# Interface edits in a minibinder directed at a YokE-like PH domain

The target was a YokE-like PH domain-containing protein from Sebaldella, and the sequence used may represent one domain of it. Its binding site combined a largely hydrophobic surface of strands with the surrounding loops.

Target sequence: MAKITMEVLEETLKKYNIENNYDNFIFGYKLSKLIGFADMQIFGIGKNSIILLPVTALGALENEKPEILKFFDEIEGFELKKGLLSHTLIISFLDGKKLKYKINKFVIPYPWHNESVKRLLDKE

Starting minibinder, 77 residues: SREARRRAEADGEELLRRWEERLEQARHRTRAELFRLIAEAFEELARFIEKHGIPGLQIQIRLFEIHDEAIERHDAQ

Folding the sequences together gives this model.
């Protein structure tokens, strides 16, 4: 199966006419109580929004239009809470809802993820 | 192919079983020894990915989950 490279991410944004204003892309997952698979997603973190790119159980980008969460319109902000092997991404919505995802310190073979996590944690 | 996928899944489940057993046997070891076991697990993951030619995302997720929990248990003791 093809790897999700930075080129693939950029091509996906272009396919849906989404301007790439995202400085960092990180791979996250949410553990499901259903047996076998975590829900996986890629988060593009930009100045004005977070873009959500779902990933299939087999590791491919889903063939659908990405969801965009705009700061001060839908989300209040985000926090990347540092851990030892994995971190926790918390996205806080204006209505009080929160999304929580686990973000591993690194993902083989996604160097864009490893670099993005490092940059996001360094800004803190 | 379907046979290659089944083989990778079987190898992955065996790898997870071995990691869990190894961590159970090391429950009372030092923190440094725990991190040495974690390093070995990452080397095993790399070989799994090389052998099966897939990213092994689900196995990577489980590796981090299992070893995060082991660290938390150790540090709580």
């Amino acid at each position: 199966m093809a790897k999700i490279t930075m080129e693939v991410l950029e091509e996906t944004l272009k396919k849906y006419n989404i301007e790439n204003n995202y400085d960092n892309f990180i791979f996250g997952y949410k553990l499901s109580k259903l047996i076998g698979f975590a829900d996986m997603q890629i988060f593009g973190i930009g100045k004005n929004s977070i873009i959500l790119l779902p990933v299939t159980a087999l590791g491919a980008l889903e063939n659908e239009k990405p969801e965009i969460l705009k700061f001060f319109d839908e989300i209040e902000g985000f926090e990347l809470k540092k851990g030892l092997l994995s971190h926790t991404l918390i996205i806080s919505f204006l209505d009080g809802k929160k999304l929580k995802y686990k973000i591993n310190k690194f993902v083989i073979p996604y160097p864009w993820h490893n670099e993005s996590v490092k940059r996001l944690l360094d800004k803190e | 192919s379907r046979e290659a996928r089944r083989r990778a899944e079987a190898d992955g489940e065996e790898l997870l079983r071995r990691w869990e057993e190894r961590l159970e046997q090391a429950r009372h070891r030092t923190r440094a020894e725990l991190f040495r076991l974690i390093a070995e697990a990452f080397e095993e993951l790399a070989r799994f990915i090389e052998k099966h030619g897939i990213p092994g995302l689900q196995i990577q997720i489980r590796l981090f989950e299992i070893h995060d929990e082991a660290i938390e248990r150790h540090d709580a003791q």

All structures and binding outcomes described here came from computation rather than measurement.

Helix 3 of the binder supplied most of the starting interface. Its L57, I61 and E65 lay over the target's strands, around F27, Y29, L31, A38 and M40. Binder F64 met target L85, N104 and F106, while binder Q60 and D68 made hydrogen bonds. From helix 2, F42 and I49 rested on target F106 and I108. Each design was made from, and compared with, the best one so far, termed the baseline.

## 1. E14A and P55S

Predicted binding improved after E14A and P55S, and both were carried forward. Position 14 in helix 1 had no lasting target contact, and serine at 55 in helix 3 gave up proline's light touch on target I108 and P109. Elsewhere, binder F42, I49 and I54 gained packing, while L57 and D68 lost some contact. The binder may have settled differently, but neither edit could be credited alone.

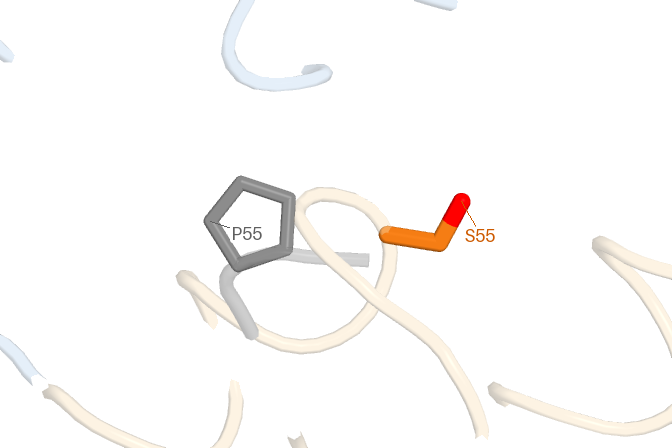
P55S, with the old binder overlaid on the new pose, the old side chain gray and the new orange; target residues, blue in close-ups, are too distant to appear here. Throughout, dashed lines are the polar contacts of just the one model drawn; the discussion ignores those that don't recur across predictions.

## 2. R5E and E65D

The pair R5E and E65D was computed to destabilize binding and was dropped. In helix 1, E5 lost arginine's contact with target L58. D65 kept the salt bridge to target K102 but no longer packed against or hydrogen-bonded to Y29, plausibly because aspartate was too short.

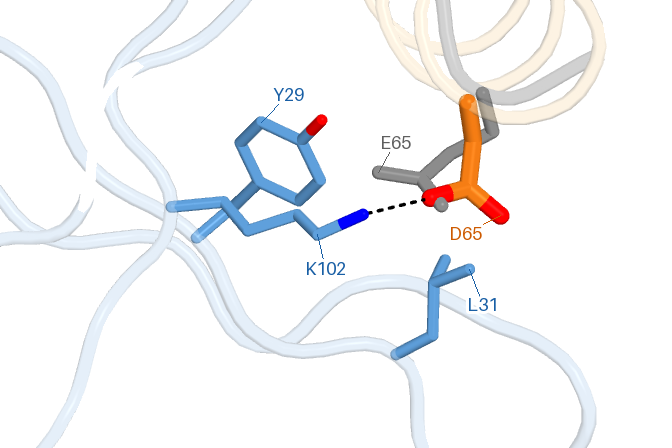
E65D with target Y29, L31 and K102.

## 3. A46L and L57W

Carrying A46L and L57W, the design was predicted to bind far more weakly than the baseline. A46 in helix 2 had grazed target I108, and L57 had rested against target P109 and Y110. The edited binder could not be placed reliably, so crowding by the larger side chains remained a conjecture.

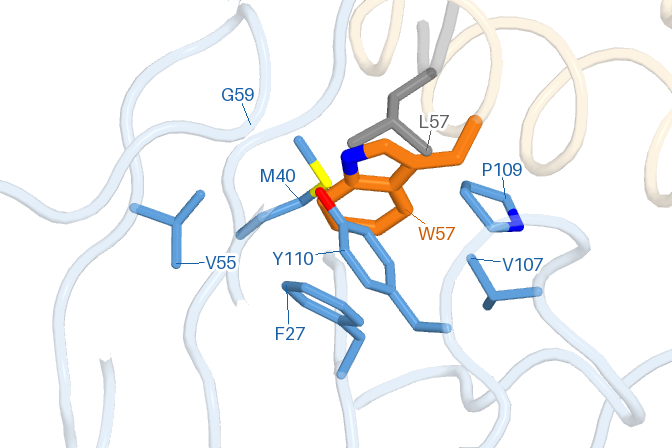
L57W with target residues including F27, M40, P109 and Y110.

## 4. I38Y and L57F

With I38Y and L57F in place, affinity was expected to fall sharply. I38 in helix 2 had packed against target L85, so both edits replaced aliphatic interface residues with aromatic rings. The resulting pose was too uncertain to interpret.

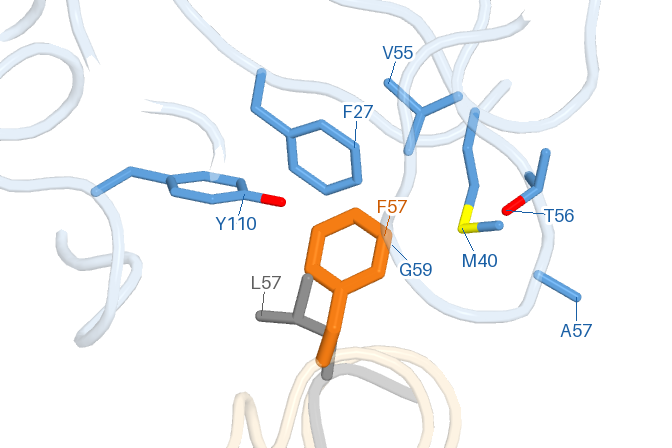
L57F with target residues including F27, M40 and Y110.

## 5. L57F

For L57F alone, modelled affinity worsened greatly. The ring reached target F27, M40 and G59 and kept Y110, but lost P109. Binder F42, I49 and Q58 also lost contacts, suggesting that the ring fitted only at the expense of packing elsewhere. This edit could have sufficed for the decline in design 4.

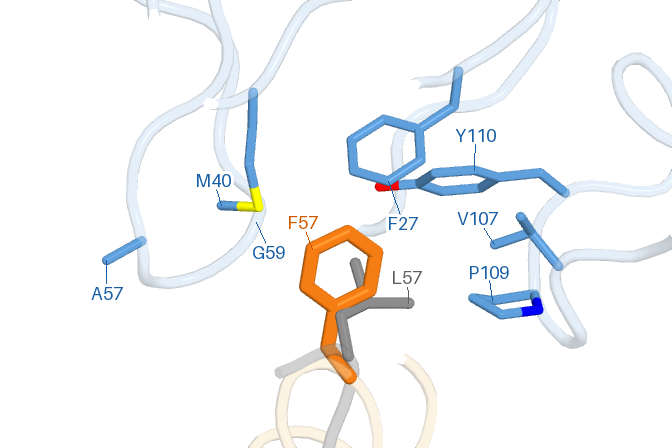
L57F with target residues including F27, M40, G59, P109 and Y110.

## 6. D68N

In predicted binding, D68N made the design superior to the baseline, and it was retained. Asparagine kept the hydrogen bond to target S86 but gave up packing on L85 and a salt bridge to K102. Binder E65, already paired with that lysine, now packed against it too. A second acidic residue there may have been unnecessary, and a neutral amide generally costs less to remove from water.

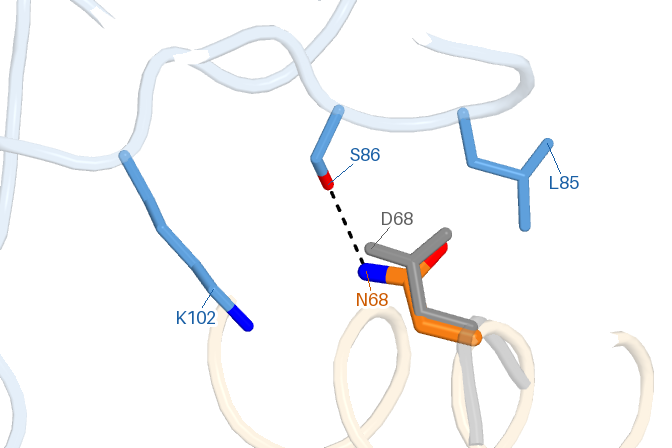
D68N with target L85, S86 and K102.

## 7. A46P and Q58N

Predicted binding was greatly reduced after A46P and Q58N. Q58 in helix 3 had packed against target F37 and A38 and hydrogen-bonded to the backbones of A38 and A57, whereas the shorter asparagine only brushed G36. P46 gained packing on target I108, but proline tends to disrupt helices. Either edit could have been responsible.

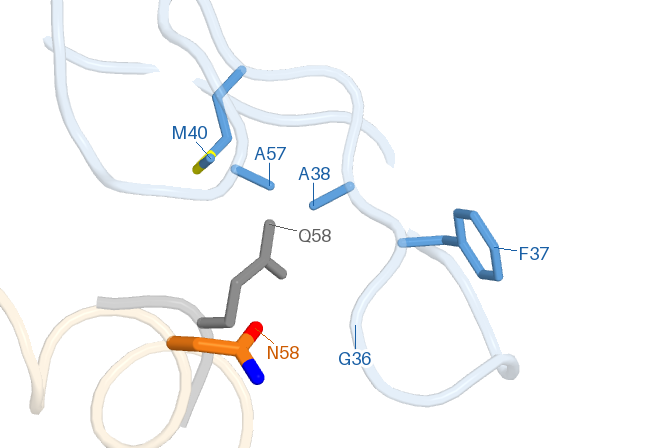
Q58N with target G36, F37, A38, M40 and A57.

## 8. Q58R and N68D

Together, Q58R and N68D were computed to be strongly destabilizing for binding. Arginine kept contact with target F37 but lost glutamine's backbone hydrogen bonds. D68 regained its salt bridge to target K102 as binder E65 lost its own, suggesting competition for the lysine. Reversing design 6 probably contributed, although the shares were not separated.

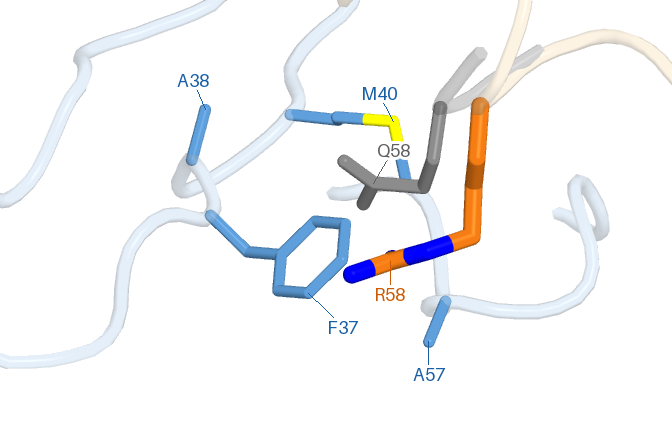
Q58R with target F37, A38, M40 and A57.

## 9. E43Q and H67A

Carrying E43Q and H67A, the design was predicted to bind more strongly and became the baseline. Position 43 in helix 2 made no persistent target contact, and position 67 in helix 3 only grazed target L85, before and after. Binder I38 and E65 lost packing on target L85 and Y29, respectively. The contacts did not explain the gain.

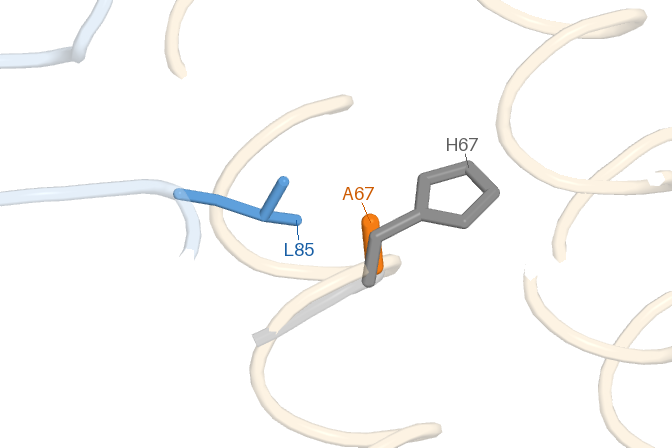
H67A with target L85.

## 10. F64Y and E65K

With F64Y and E65K, affinity was expected to fall. Tyrosine stayed against target L85 and N104 but traded packing on F106 for a hydrogen bond to its backbone. K65 lost glutamate's links to target Y29 and K102 and merely skimmed L31. Repulsion between the lysines was plausible, though neither edit was isolated.

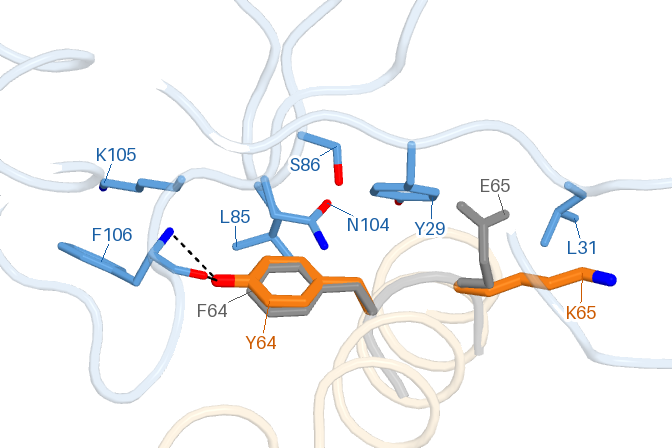
F64Y and E65K with target residues including Y29, L31, L85, N104 and F106.

## 11. I54Q

For I54Q, modelled affinity was about maintained, and the baseline stood. I54 in helix 3 had lain against target M1, A2 and K3, while glutamine found no steady partner. Contact with the target's N terminus apparently contributed little.

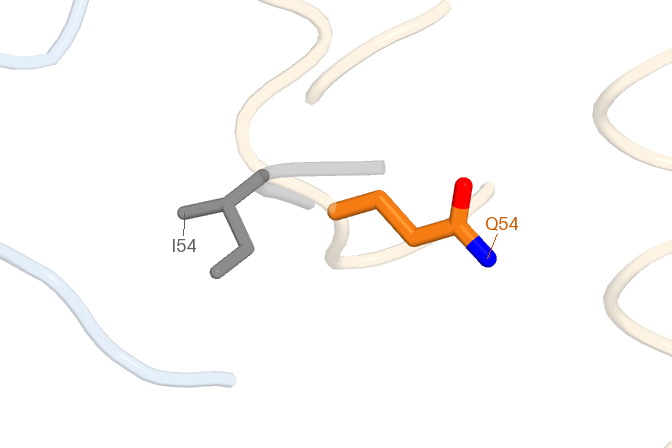
I54Q, with the old binder overlaid on the new pose and no target residue near enough to draw.

## 12. I54T

In predicted binding, I54T left the design on par with the baseline and was not adopted. Threonine, branched like isoleucine but smaller and polar, also lost the N-terminal contacts without evident cost.

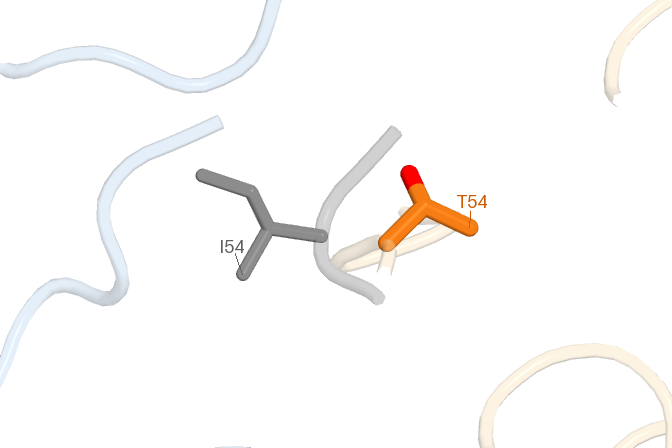
I54T, with the old binder overlaid on the new pose and no target residue in range.

## 13. I61F

Predicted binding was essentially unchanged after I61F, and isoleucine was kept. The ring stayed on target Y29 and M40 and exchanged A38 for F27, while binder L57 lost target Y110. This position appeared to have room for an aromatic group without benefiting from it.

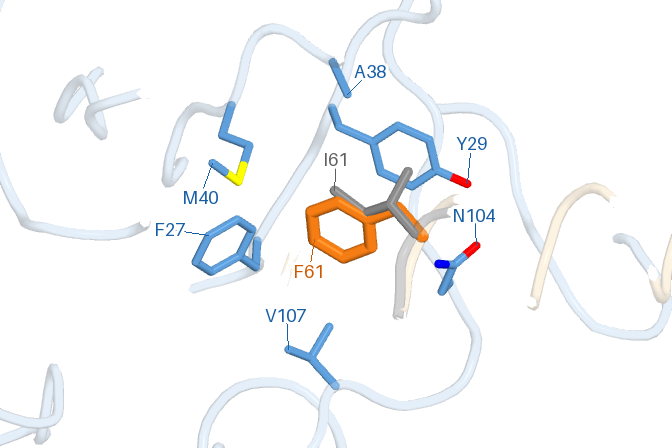
I61F with target residues including F27, Y29, A38 and M40.

## 14. R5N

R5N was computed to be roughly neutral for binding and was not retained. Arginine's glancing contact with target L58 disappeared, as did the packing of binder Q58 on target F37. Neither seemed essential.

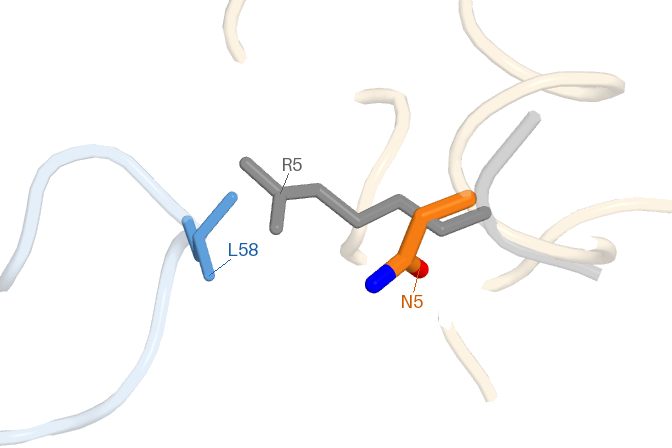
R5N with target L58.

## 15. I54V

Carrying I54V, the design was predicted to bind much like the baseline, which remained in place. The shorter valine lost steady contact with target M1, A2 and K3, so a hydrophobic replacement behaved like the polar ones.

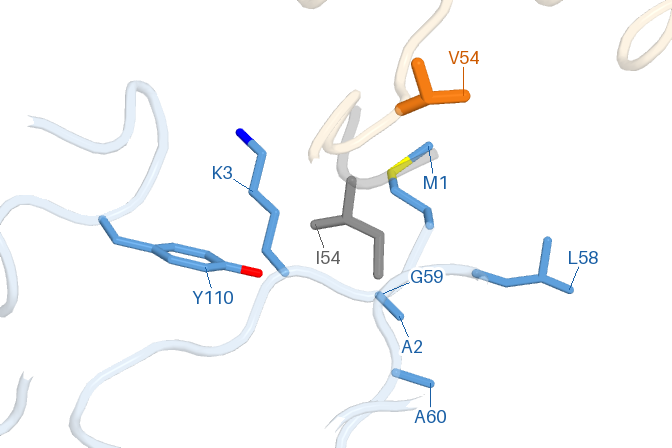
I54V with target residues including M1, A2 and K3.

## 16. Q58V and F64I

With Q58V and F64I, affinity was expected to drop steeply. Valine, whose side chain cannot hydrogen-bond, retained only a faint contact with target A57. I64 kept target N104 but lost L85 and F106, which the broader ring had spanned. The polar and hydrophobic losses could not be weighed separately.

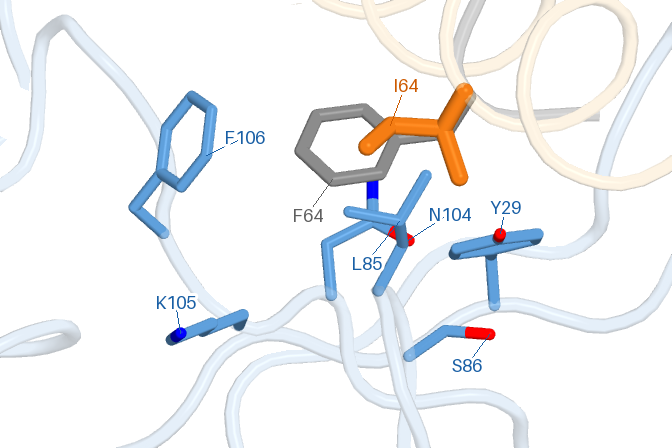
F64I with target residues including L85, N104 and F106.

## 17. L57E and E65D

For L57E with E65D, modelled affinity worsened. E57 gained a hydrogen bond to target Y110 but lost P109 and placed a charge against hydrophobic F27 and M40, probably at a cost. D65 lost the hydrogen bond to target Y29 and the salt bridge to K102, again suggesting insufficient reach. Either edit may have contributed.

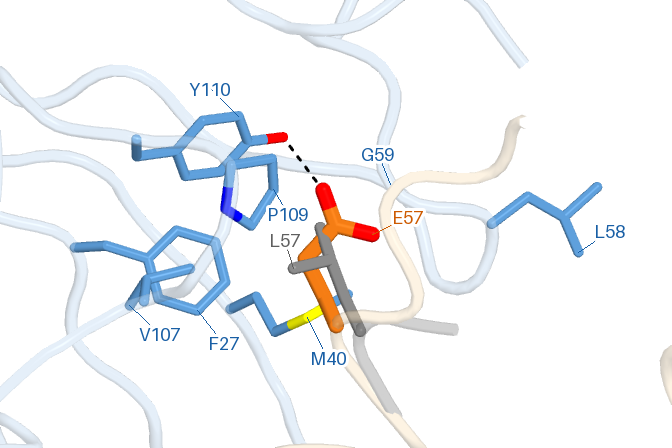
L57E with target residues including F27, M40, P109 and Y110.

## 18. I54V and F64P

In predicted binding, I54V with F64P made the design far inferior to the baseline, and no dependable pose emerged. Since I54V alone had been neutral, F64P was the likely cause. Proline removed the ring that had met target L85, N104 and F106 and may have distorted helix 3.

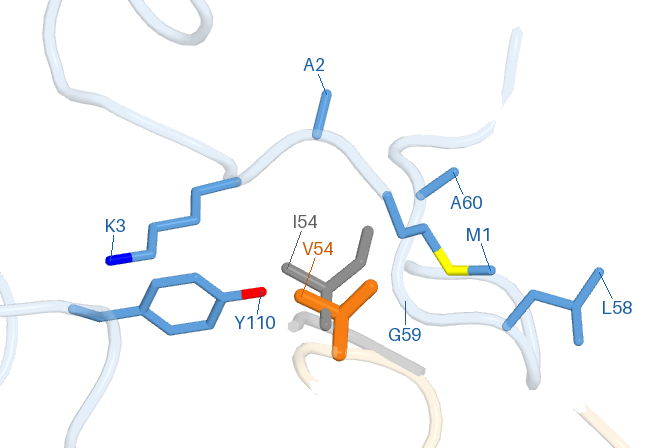
I54V with target residues including M1, A2, K3 and Y110.

## 19. E65W

Predicted binding was reduced after E65W. Tryptophan still rested on target L31 but lost the hydrogen bond to Y29 and the salt bridge to K102. Binder Q58 also lost its bond to the target's A57 backbone. Hydrophobic bulk apparently could not replace glutamate's polar interactions.

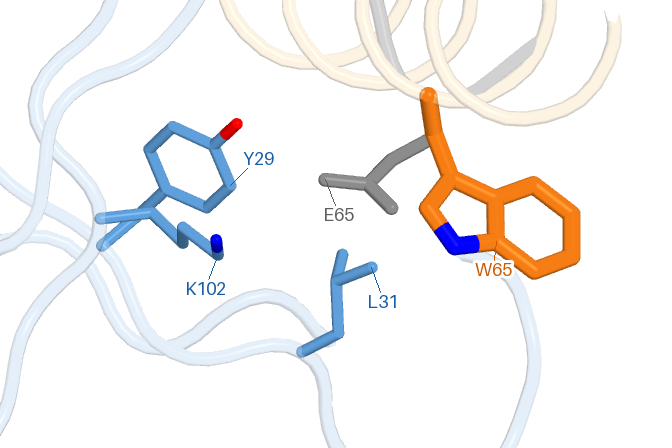
E65W with target Y29, L31 and K102.

## Final design and target preferences

Design 9 was the best overall, carrying E14A, E43Q, P55S, H67A and D68N. It was predicted to bind far better than the starting design, with a confidently modelled interface.

Final sequence: SREARRRAEADGEALLRRWEERLEQARHRTRAELFRLIAEAFQELARFIEKHGISGLQIQIRLFEIANEAIERHDAQ

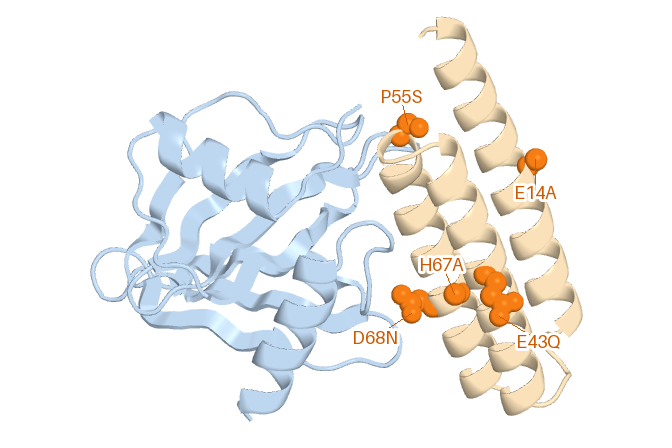
The final complex, with the target pale blue, the binder pale orange and side chains that differ from the start as orange spheres.

The predictions favored a hydrophobic face on helix 3. Leucine at 57 suited target F27, M40, P109 and Y110, isoleucine or phenylalanine at 61 covered target Y29 and M40, and phenylalanine at 64 spanned target L85, N104 and F106. Binder F42, L45, I49, Q60 and I71 added contacts with the target's loops but were never varied.

They also favored polar side chains of suitable reach around that face: glutamine at 58 for the backbones of target A38 and A57, glutamate at 65 for target Y29 and K102, and neutral asparagine at 68 for target S86. Binder position 54 was permissive, and position 5 accepted asparagine.

Single edits argued against phenylalanine at 57, tryptophan at 65 and aspartate at 68. Paired edits argued, less directly, against tryptophan or glutamate at 57, replacing Q58 or F64, shortening E65 or reversing its charge, and placing proline within the interface helices.